Recognition of an arginine-rich patch on a DUF6950 protein

The starting design is a helical minibinder of 79 residues, set against the DUF6950 domain-containing protein of Georhizobium profundi. Its first helix lies along a target loop and the helix that follows, a surface crowded with arginines, and its second helix adds further contacts. All structures and binding outcomes here come from prediction, and none has been measured.

Target sequence: MSPPARAGRSAGGSRVASRFEIVSKTVRPLLAEPYAYGTADCFITALAVADALGGTEIAKIYRGRYRTKTGAGRLLRRLGHSSLVTLVDTHFQRCAPAEARVGDIAIVLAEDGEHLAVCAGQAFIVKTERGRRDFPVSTCIAAYRAG

Starting binder sequence: QNMEEKLIEQDNEIDVLLEKMGVDAEPIAPALDPIVISFLKNGGKLEVTPEQEAILRKHLTPEQWEKVKKQMEEFAKRQ

Folding the sequences together gives this model.
């Protein structure tokens, strides 16, 4: 009899996607897409990873509601937030950045502002206009459990 | 289509237009955002205060401002 199709169980290999596999399969195509505010930026990418891990549709709330950096800022203000931290707080449980697992998400503070990132173990990945950029845990101002 | 959805689409089109013209949208947003909201709510009537005009003139050429106004007029016609 074949093993049951349940998460975390396998017979002769993984039949159920591990957390790492889910994150890899979600992040890789999003990093490959041309950068686009509101559809393929750091924020939507990180939310899509969290949605894949948690079976949620949080990214859908924001997708398409801005198309530029200025538009992203306008959306944040209209929702009553001055920072990504307070917005993301409404969706996810906080964790210590140093304790983030692969696939957990975090807000990193860079020279050009706040970005939503995906924990890749040793670094936090941000999709930027020039591609992937990795940030050390020391740049995280908040982190969150995903999944 | 409700007013919120119209505003989102209008803002998106203007932001993209400004980006194509090489105009930084951040310094003009305090003037332009209320103008767009009022324009949509008032059936396409363009009303600009002296304070808003000063900000627009600082960051937009007359030609660029005309392009923004034209976008707003064309958007209103599609509604």
């Amino acid at each position: 009899m074949s093993p049951p199709a349940r998460a975390g169980r396998s017979a002769g290999g993984s039949r159920v996607a591990s957390r790492f596999e889910i994150v890899s399969k979600t992040v890789r195509p999003l990093l490959a897409e041309p950068y686009a505010y509101g559809t393929a930026d750091c924020f939507i990418t990180a939310l899509a990873v969290a949605d894949a891990l948690g079976g949620t549709e949080i990214a859908k709330i924001y997708r398409g509601r801005y198309r530029t950096k200025t538009g992203a800022g306008r959306l944040l203000r209209r929702l009553g937030h001055s920072s990504l931290v307070t917005l993301v707080d409404t969706h996810f449980q906080r964790c210590a950045p140093a304790e983030a697992r692969v696939g957990d998400i975090a807000i990193v503070l860079a020279e050009d502002g706040e970005h939503l990132a995906v924990c890749a173990g040793q670094a936090f990945i941000v999709k930027t206009e020039r591609g992937r950029r990795d940030f050390p845990v020391s740049t995280c101002i908040a982190a969150y459990r995903a999944g | 289509q409700n007013m919120e959805e119209k505003l989102i689409e209008q803002d998106n089109e203007i932001d993209v237009l400004l980006e194509k013209m090489g105009v930084d949208a951040e310094p003009i947003a305090p003037a332009l955002d209320p103008i767009v909201i009022s324009f949509l709510k008032n059936g396409g009537k363009l009303e600009v205060t002296p304070e808003q005009e000063a900000i627009l003139r600082k960051h937009l050429t007359p030609e660029q401002w005309e392009k923004v106004k034209k976008q707003m007029e064309e958007f209103a016609k599609r509604q």

The binder's Glu4, Glu9, Asp11, Asp15 and Asp33 form salt bridges with the target's Arg65, Arg67, Arg74, Arg77 and Arg78, while its Ala25 and Glu26 meet the target's Thr70. Each candidate is made from, and compared with, the best design so far, called the parent.

The first candidate changes alanine 25 to glycine and aspartate 33 to asparagine. Ala25, in a binder loop, rests on the target's Thr70, and Asp33, in the second helix, pairs with the target's Arg74 and Arg77. This variant is predicted to lose much of its affinity, and no reliable bound arrangement emerges. Removing a methyl group and removing a negative charge could each be responsible.

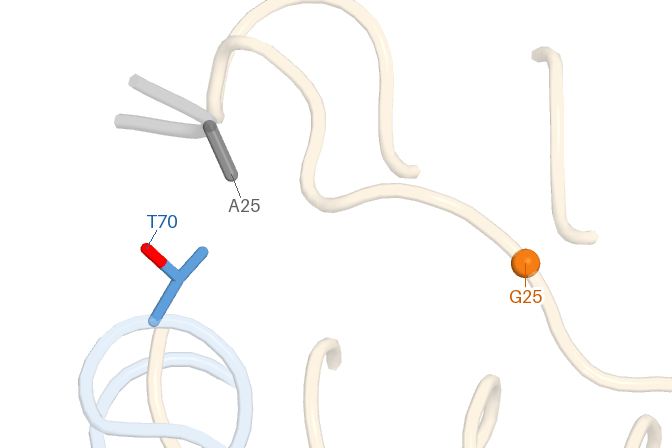
Alanine 25 to glycine, overlaid on the parent's pose near the target's Thr70, with the old side chain in gray, the new in orange and target residues in blue. Dashes in these pictures mark polar contacts in a single prediction; a bond that most other predictions lack is treated as absent in the text.

The next candidate changes leucine 7 to valine, isoleucine 8 to aspartate and asparagine 12 to aspartate, all in the first helix. Leu7 lies against the target's Arg78, Ile8 against its Arg65, and Asn12 against its Tyr66 and Arg67. After these mutations, the binder is expected to bind far more loosely, without a settled position. Extra negative charge is evidently no guarantee of a fit, even among arginines.

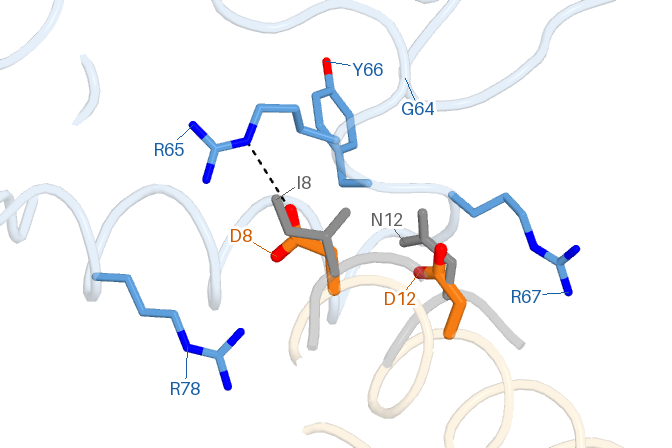
Asparagine 12 to aspartate and isoleucine 8 to aspartate, with the target's Gly64 to Arg67 and Arg78.

Histidine 59 to phenylalanine alters a residue in the binder's third helix that has no lasting contact with the target. The modelled interaction is weakened. Phe59 also stays clear of the target, so the contacts offer no explanation.

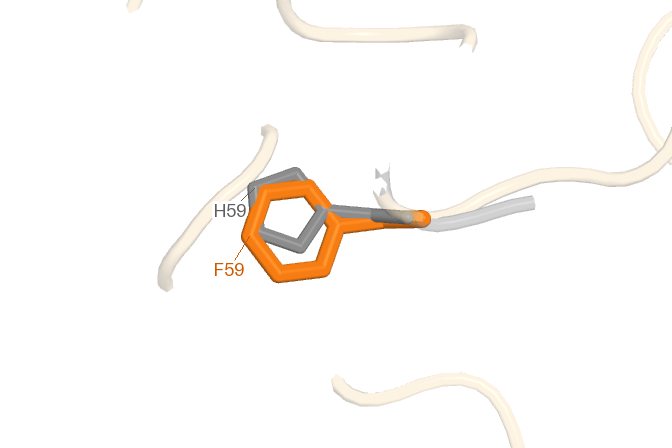
Histidine 59 to phenylalanine, with no target residue near enough to show.

Another candidate combines glutamate 4 to arginine with glutamate 26 to leucine. Glu4 forms a salt bridge with the target's Arg65, and Glu26 lies against the target's Thr70 and hydrogen bonds to it. The variant loses a great deal of predicted affinity and cannot be placed with confidence. Arg4 would bring like charges together and Leu26 cannot make the hydrogen bond, so either may contribute.

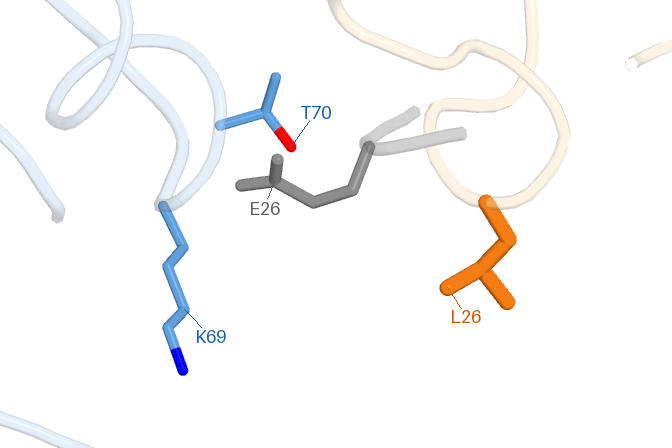
Glutamate 26 to leucine, overlaid on the parent's pose beside the target's Lys69 and Thr70.

Leucine 7 to methionine comes with aspartate 15 to threonine. Leu7 touches the target's Arg78, while Asp15, farther along the first helix, hydrogen bonds to the target's Thr68 and pairs with its Arg74. With both mutations, the binder is predicted to bind much more loosely, and its placement is uncertain. Threonine lacks the charge for the salt bridge and suits helices poorly, although the methionine may share the blame.

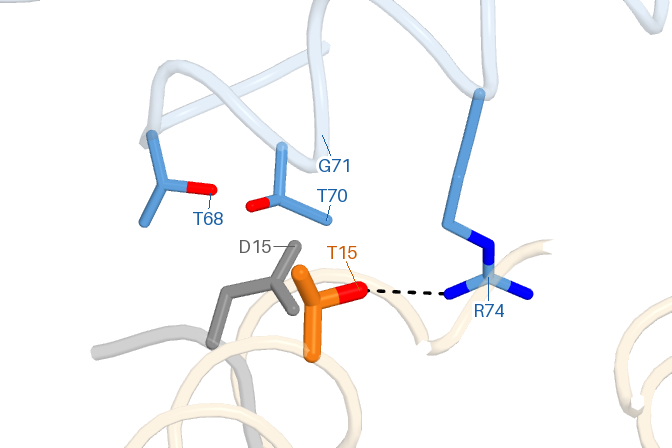
Aspartate 15 to threonine, with the target's Thr68, Thr70, Gly71 and Arg74.

Aspartate 11 to leucine replaces a first-helix residue that lies on the target's Arg74 and forms salt bridges with both Arg74 and Arg78. The computed interaction is weakened. Leu11 still touches Arg74, but both bridges are gone, as is the one between the binder's Asp33 and the target's Arg77. Leucine's packing seems too little to repay the loss.

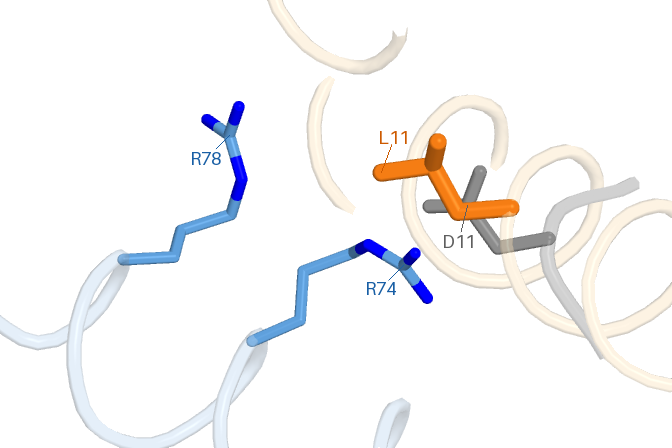
Aspartate 11 to leucine, with the target's Arg74 and Arg78.

One candidate changes aspartate 11 to glutamine, aspartate 15 to threonine and glutamate 26 to phenylalanine. Between them, these acids engage the target's Arg74, Arg78, Thr68 and Thr70. The variant is expected to lose much affinity, and no convincing complex forms. Three carboxylates vanish together from a positively charged site, a plausible cause that singles out none of them.

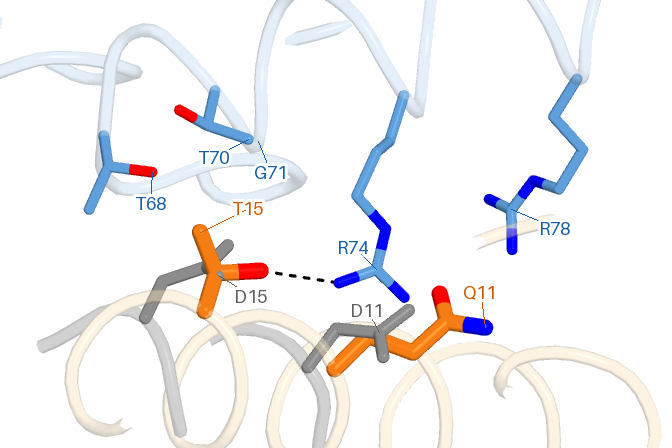
Aspartate 15 to threonine and aspartate 11 to glutamine, with the target's Thr68, Thr70, Gly71, Arg74 and Arg78.

Glutamate 26 to alanine shortens the second-helix side chain that hydrogen bonds to the target's Thr70. After this mutation, the binder is predicted to bind more loosely. Ala26 only grazes the threonine, which suggests that the reach and hydrogen bond of glutamate are useful here.

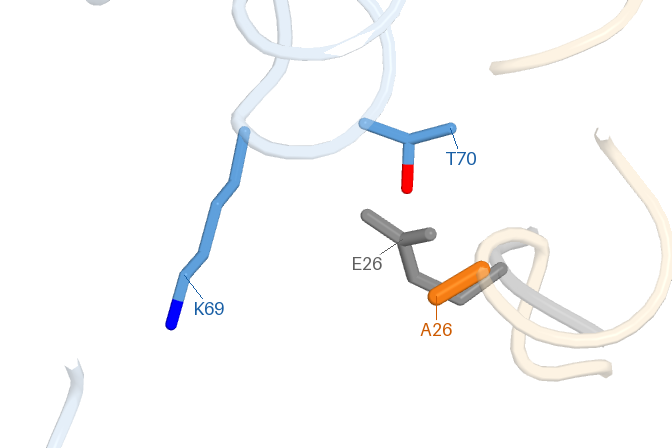
Glutamate 26 to alanine, with the target's Lys69 and Thr70.

Leucine 7 to valine is then paired with aspartate 11 to phenylalanine. Leu7 leans on the target's Arg78, and Asp11 bridges its Arg74 and Arg78. The modelled interaction is strengthened, and this candidate becomes the parent. Phe11 lies against Arg74, while Val7 scarcely reaches Arg78. The binder's Asp15 shifts its packing from the target's Thr68 to Thr70 and Gly71, and its Glu19 gains a hydrogen bond to the backbone of the target's Lys69; the binder's Ala25 and Asp33 lose some packing. An aromatic ring can interact with arginine's flat, charged end in a way leucine cannot, which may explain why it fares differently, though the valine's contribution is not separated.

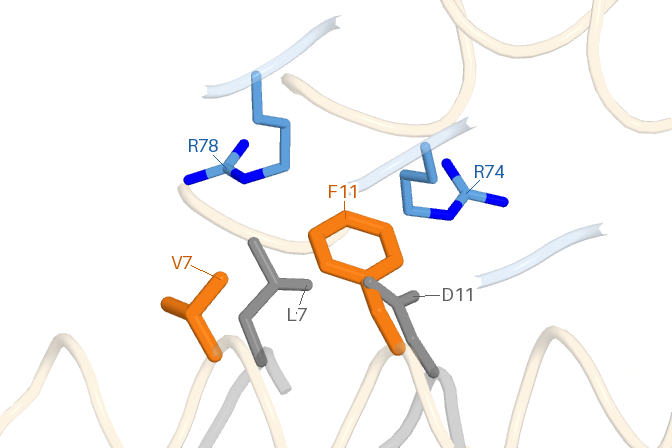
Aspartate 11 to phenylalanine and leucine 7 to valine, with the target's Arg74 and Arg78.

On this parent, a candidate changes isoleucine 8 to valine, aspartate 15 to asparagine and valine 16 to glutamine. Ile8 touches the target's Arg65, Asp15 pairs with its Arg74, and Val16 brushes its Thr68. The variant loses a large part of its predicted affinity and has no dependable pose. Asparagine keeps the shape of aspartate without its charge, so the missing salt bridge is one suspect among the three changes.

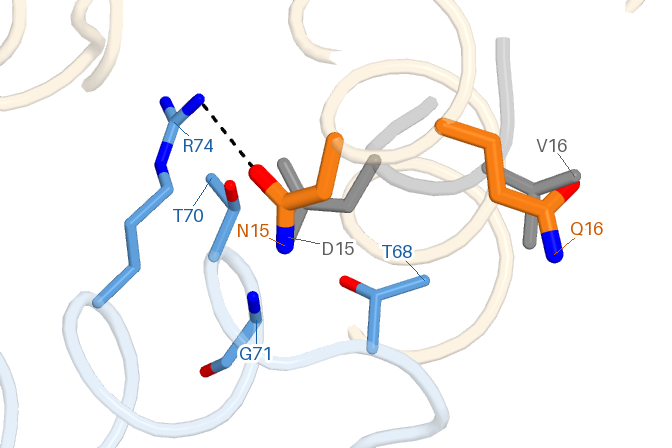
Aspartate 15 to asparagine and valine 16 to glutamine, with the target's Thr68, Thr70, Gly71 and Arg74.

Isoleucine 8 to aspartate is now made alone, at the residue resting on the target's Arg65. After this mutation, the binder is expected to bind tighter, and it becomes the parent. Asp8 keeps that contact and adds salt bridges to the target's Arg65 and Arg78, which probably account for the gain. The binder's Val7, Asp15 and Ala25 settle against the target's Arg78, Thr68 and Thr70 respectively, and the contacts newly made by Asp15 and Glu19 in the previous parent lapse. Val7 and Asp8 also appeared in the second candidate, so its poor showing may trace to Asp12, or to their context beside Asp11.

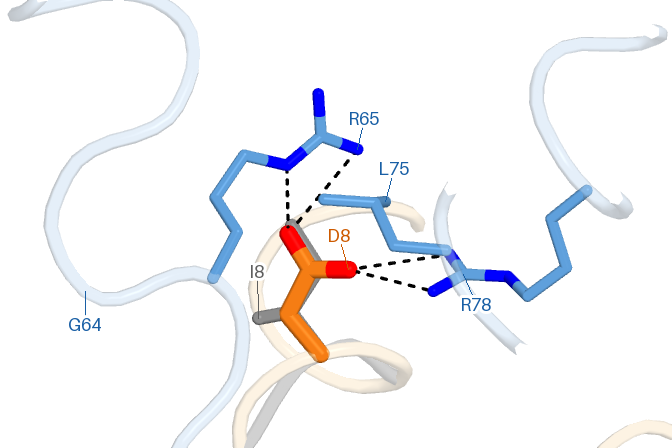
Isoleucine 8 to aspartate, with the target's Gly64, Arg65, Leu75 and Arg78.

Serine 38 to alanine and alanine 76 to arginine alter the binder's second and fourth helices, at positions with no regular target contact. The computed interaction is weakened. Neither new residue engages the target, and the contacts leave the loss unexplained.

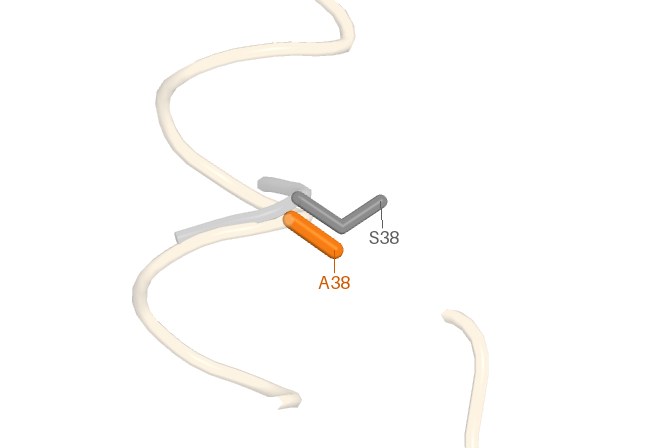
Serine 38 to alanine, with no target residue within range.

Alanine 25 to serine adds a hydroxyl to the loop residue lying on the target's Thr70. The variant is predicted to lose affinity. Ser25 makes only glancing contact with the target's Thr70 and Arg74, so a small nonpolar side chain appears to sit better here.

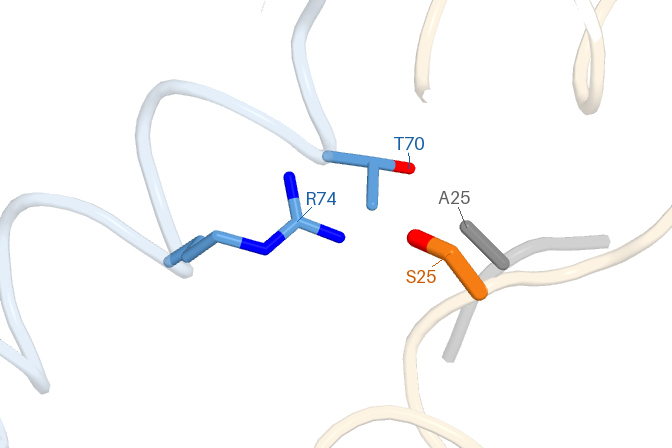
Alanine 25 to serine, with the target's Thr70 and Arg74.

Alanine 25 to serine recurs with alanine 29 to serine and alanine 54 to glutamate. Ala25 touches the target's Thr70, Ala29 in the second helix skims its Arg74 and Arg77, and Ala54 in the third helix has no stable contact. After these mutations, the binder is expected to bind far more loosely, with no trustworthy pose. The loss exceeds that with Ser25 alone, implicating at least one of the other changes.

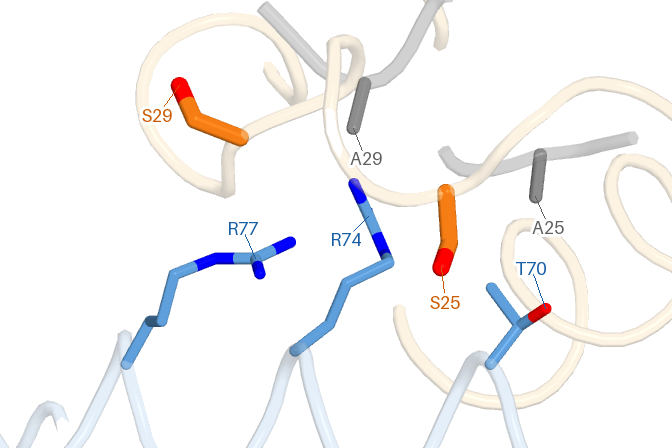
Alanine 25 to serine and alanine 29 to serine, with the target's Thr70, Arg74 and Arg77.

Asparagine 2 to serine changes a residue near the binder's amino terminus that makes no sustained target contact. The modelled interaction is essentially preserved, and the parent stays. Ser2 likewise remains off the interface, consistent with a tolerant position.

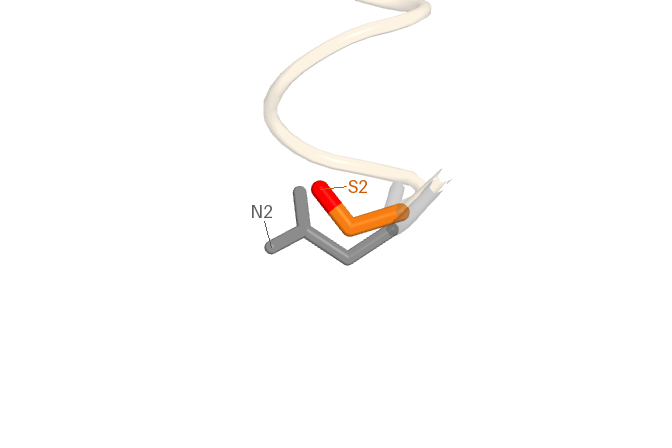
Asparagine 2 to serine, with no target residue close by.

A further candidate changes glutamate 4 to phenylalanine, aspartate 8 to lysine and aspartate 15 to tryptophan. In the parent, Glu4 and Asp8 both pair with the target's Arg65 and Arg78, and Asp15 with its Arg74. The variant is predicted to lose affinity heavily, and its position on the target is unresolved. Losing three acids while adding a positive charge and two bulky rings probably spoils both the charge match and the fit.

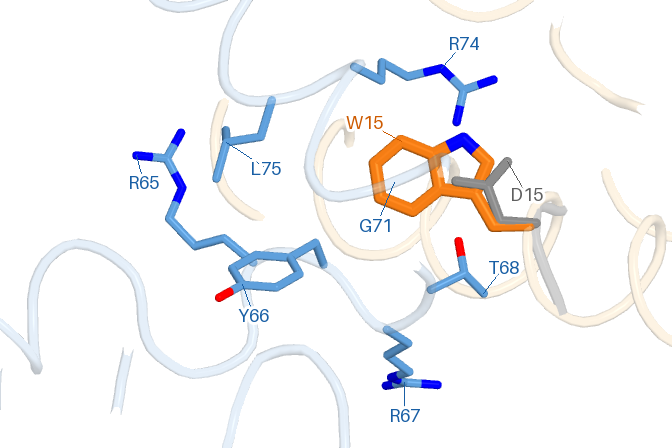
Aspartate 15 to tryptophan, overlaid on the parent's pose among the target's Arg65 to Thr68, Gly71, Arg74 and Leu75.

Lysine 6 to glutamate is combined with alanine 29 to serine. Lys6, in the first helix, has no steady partner on the target, and Ala29 lightly touches the target's Arg74 and Arg77. With these mutations, the binder is expected to bind much more loosely. Glu6 stays out of contact and Ser29 presses on Arg74. The binder's Glu9 gains a salt bridge to the target's Arg67 and its Phe11 reaches the target's Arg78, but its Val7 and Asp15 lose packing. Both candidates carrying Ser29 fare badly, perhaps because it disturbs the seating around Arg74, though it is never tested alone.

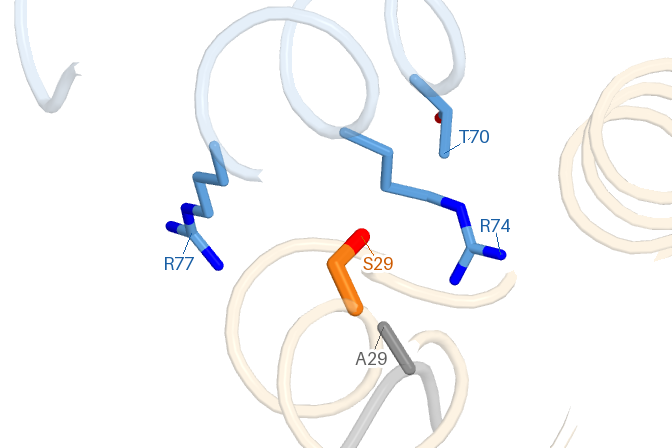
Alanine 29 to serine, with the target's Thr70, Arg74 and Arg77.

Asparagine 2 to serine and serine 38 to alanine return alongside alanine 31 to leucine, in the second helix. None of the three original residues keeps contact with the target. The computed interaction is strengthened, and this candidate becomes the parent. The new side chains also stay off the target, yet hydrogen bonds appear from the binder's Asn12 to the backbone of the target's Arg67, from Asp15 to the target's Thr68, and from Glu26 to the target's Thr70. Leucine and alanine may steady the second helix, but no single mutation can be credited.

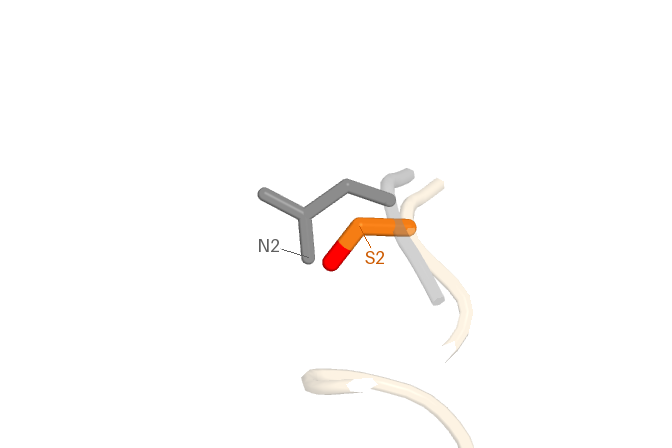
Asparagine 2 to serine, shown without target residues because none lies near.

This candidate is the best overall, with a confidently modelled interface and much stronger predicted binding than the starting design. It carries Ser2, Val7, Asp8, Phe11, Leu31 and Ala38.

Final binder sequence: QSMEEKVDEQFNEIDVLLEKMGVDAEPIAPLLDPIVIAFLKNGGKLEVTPEQEAILRKHLTPEQWEKVKKQMEEFAKRQ

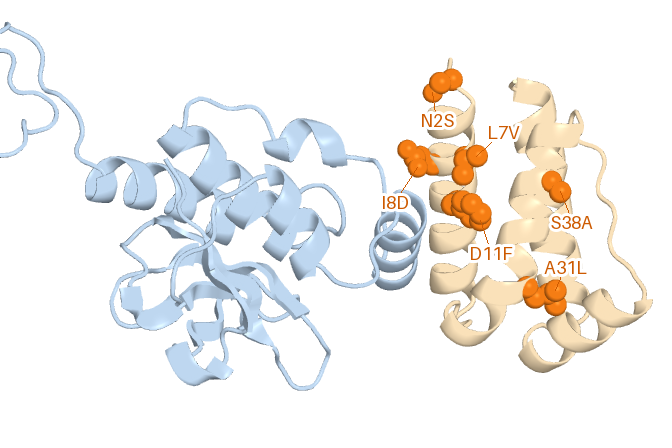
The final complex, with the target in pale blue, the binder in pale orange and side chains that differ from the start as orange spheres.

The predictions favor a binder that meets this target's arginines with well-placed acids and an aromatic ring. On the first helix, Glu4 and Asp8 pair with the target's Arg65, Asp8 and Val7 reach its Arg78, and Phe11 covers its Arg74. The binder's Asn12 hydrogen bonds to the backbone of the target's Gly64 and Arg67, with Val16 also against Arg67. The target's Arg74 takes salt bridges from the binder's Asp15 and Asp33, and its Thr68 a hydrogen bond from Asp15. Its Thr70 is best served by a small nonpolar residue at binder position 25 and a hydrogen-bonding glutamate at 26.

On the binder, the predictions disfavor leucine in place of Asp11, serine at 25 and alanine at 26, each tested alone. Evidence from combined mutations also cautions against removing the acid at 15 or 33, putting positive charge at 4 or 8, and introducing aspartate at 12 or serine at 29. Positions away from the interface deserve care too, since changes there can move predicted binding in either direction.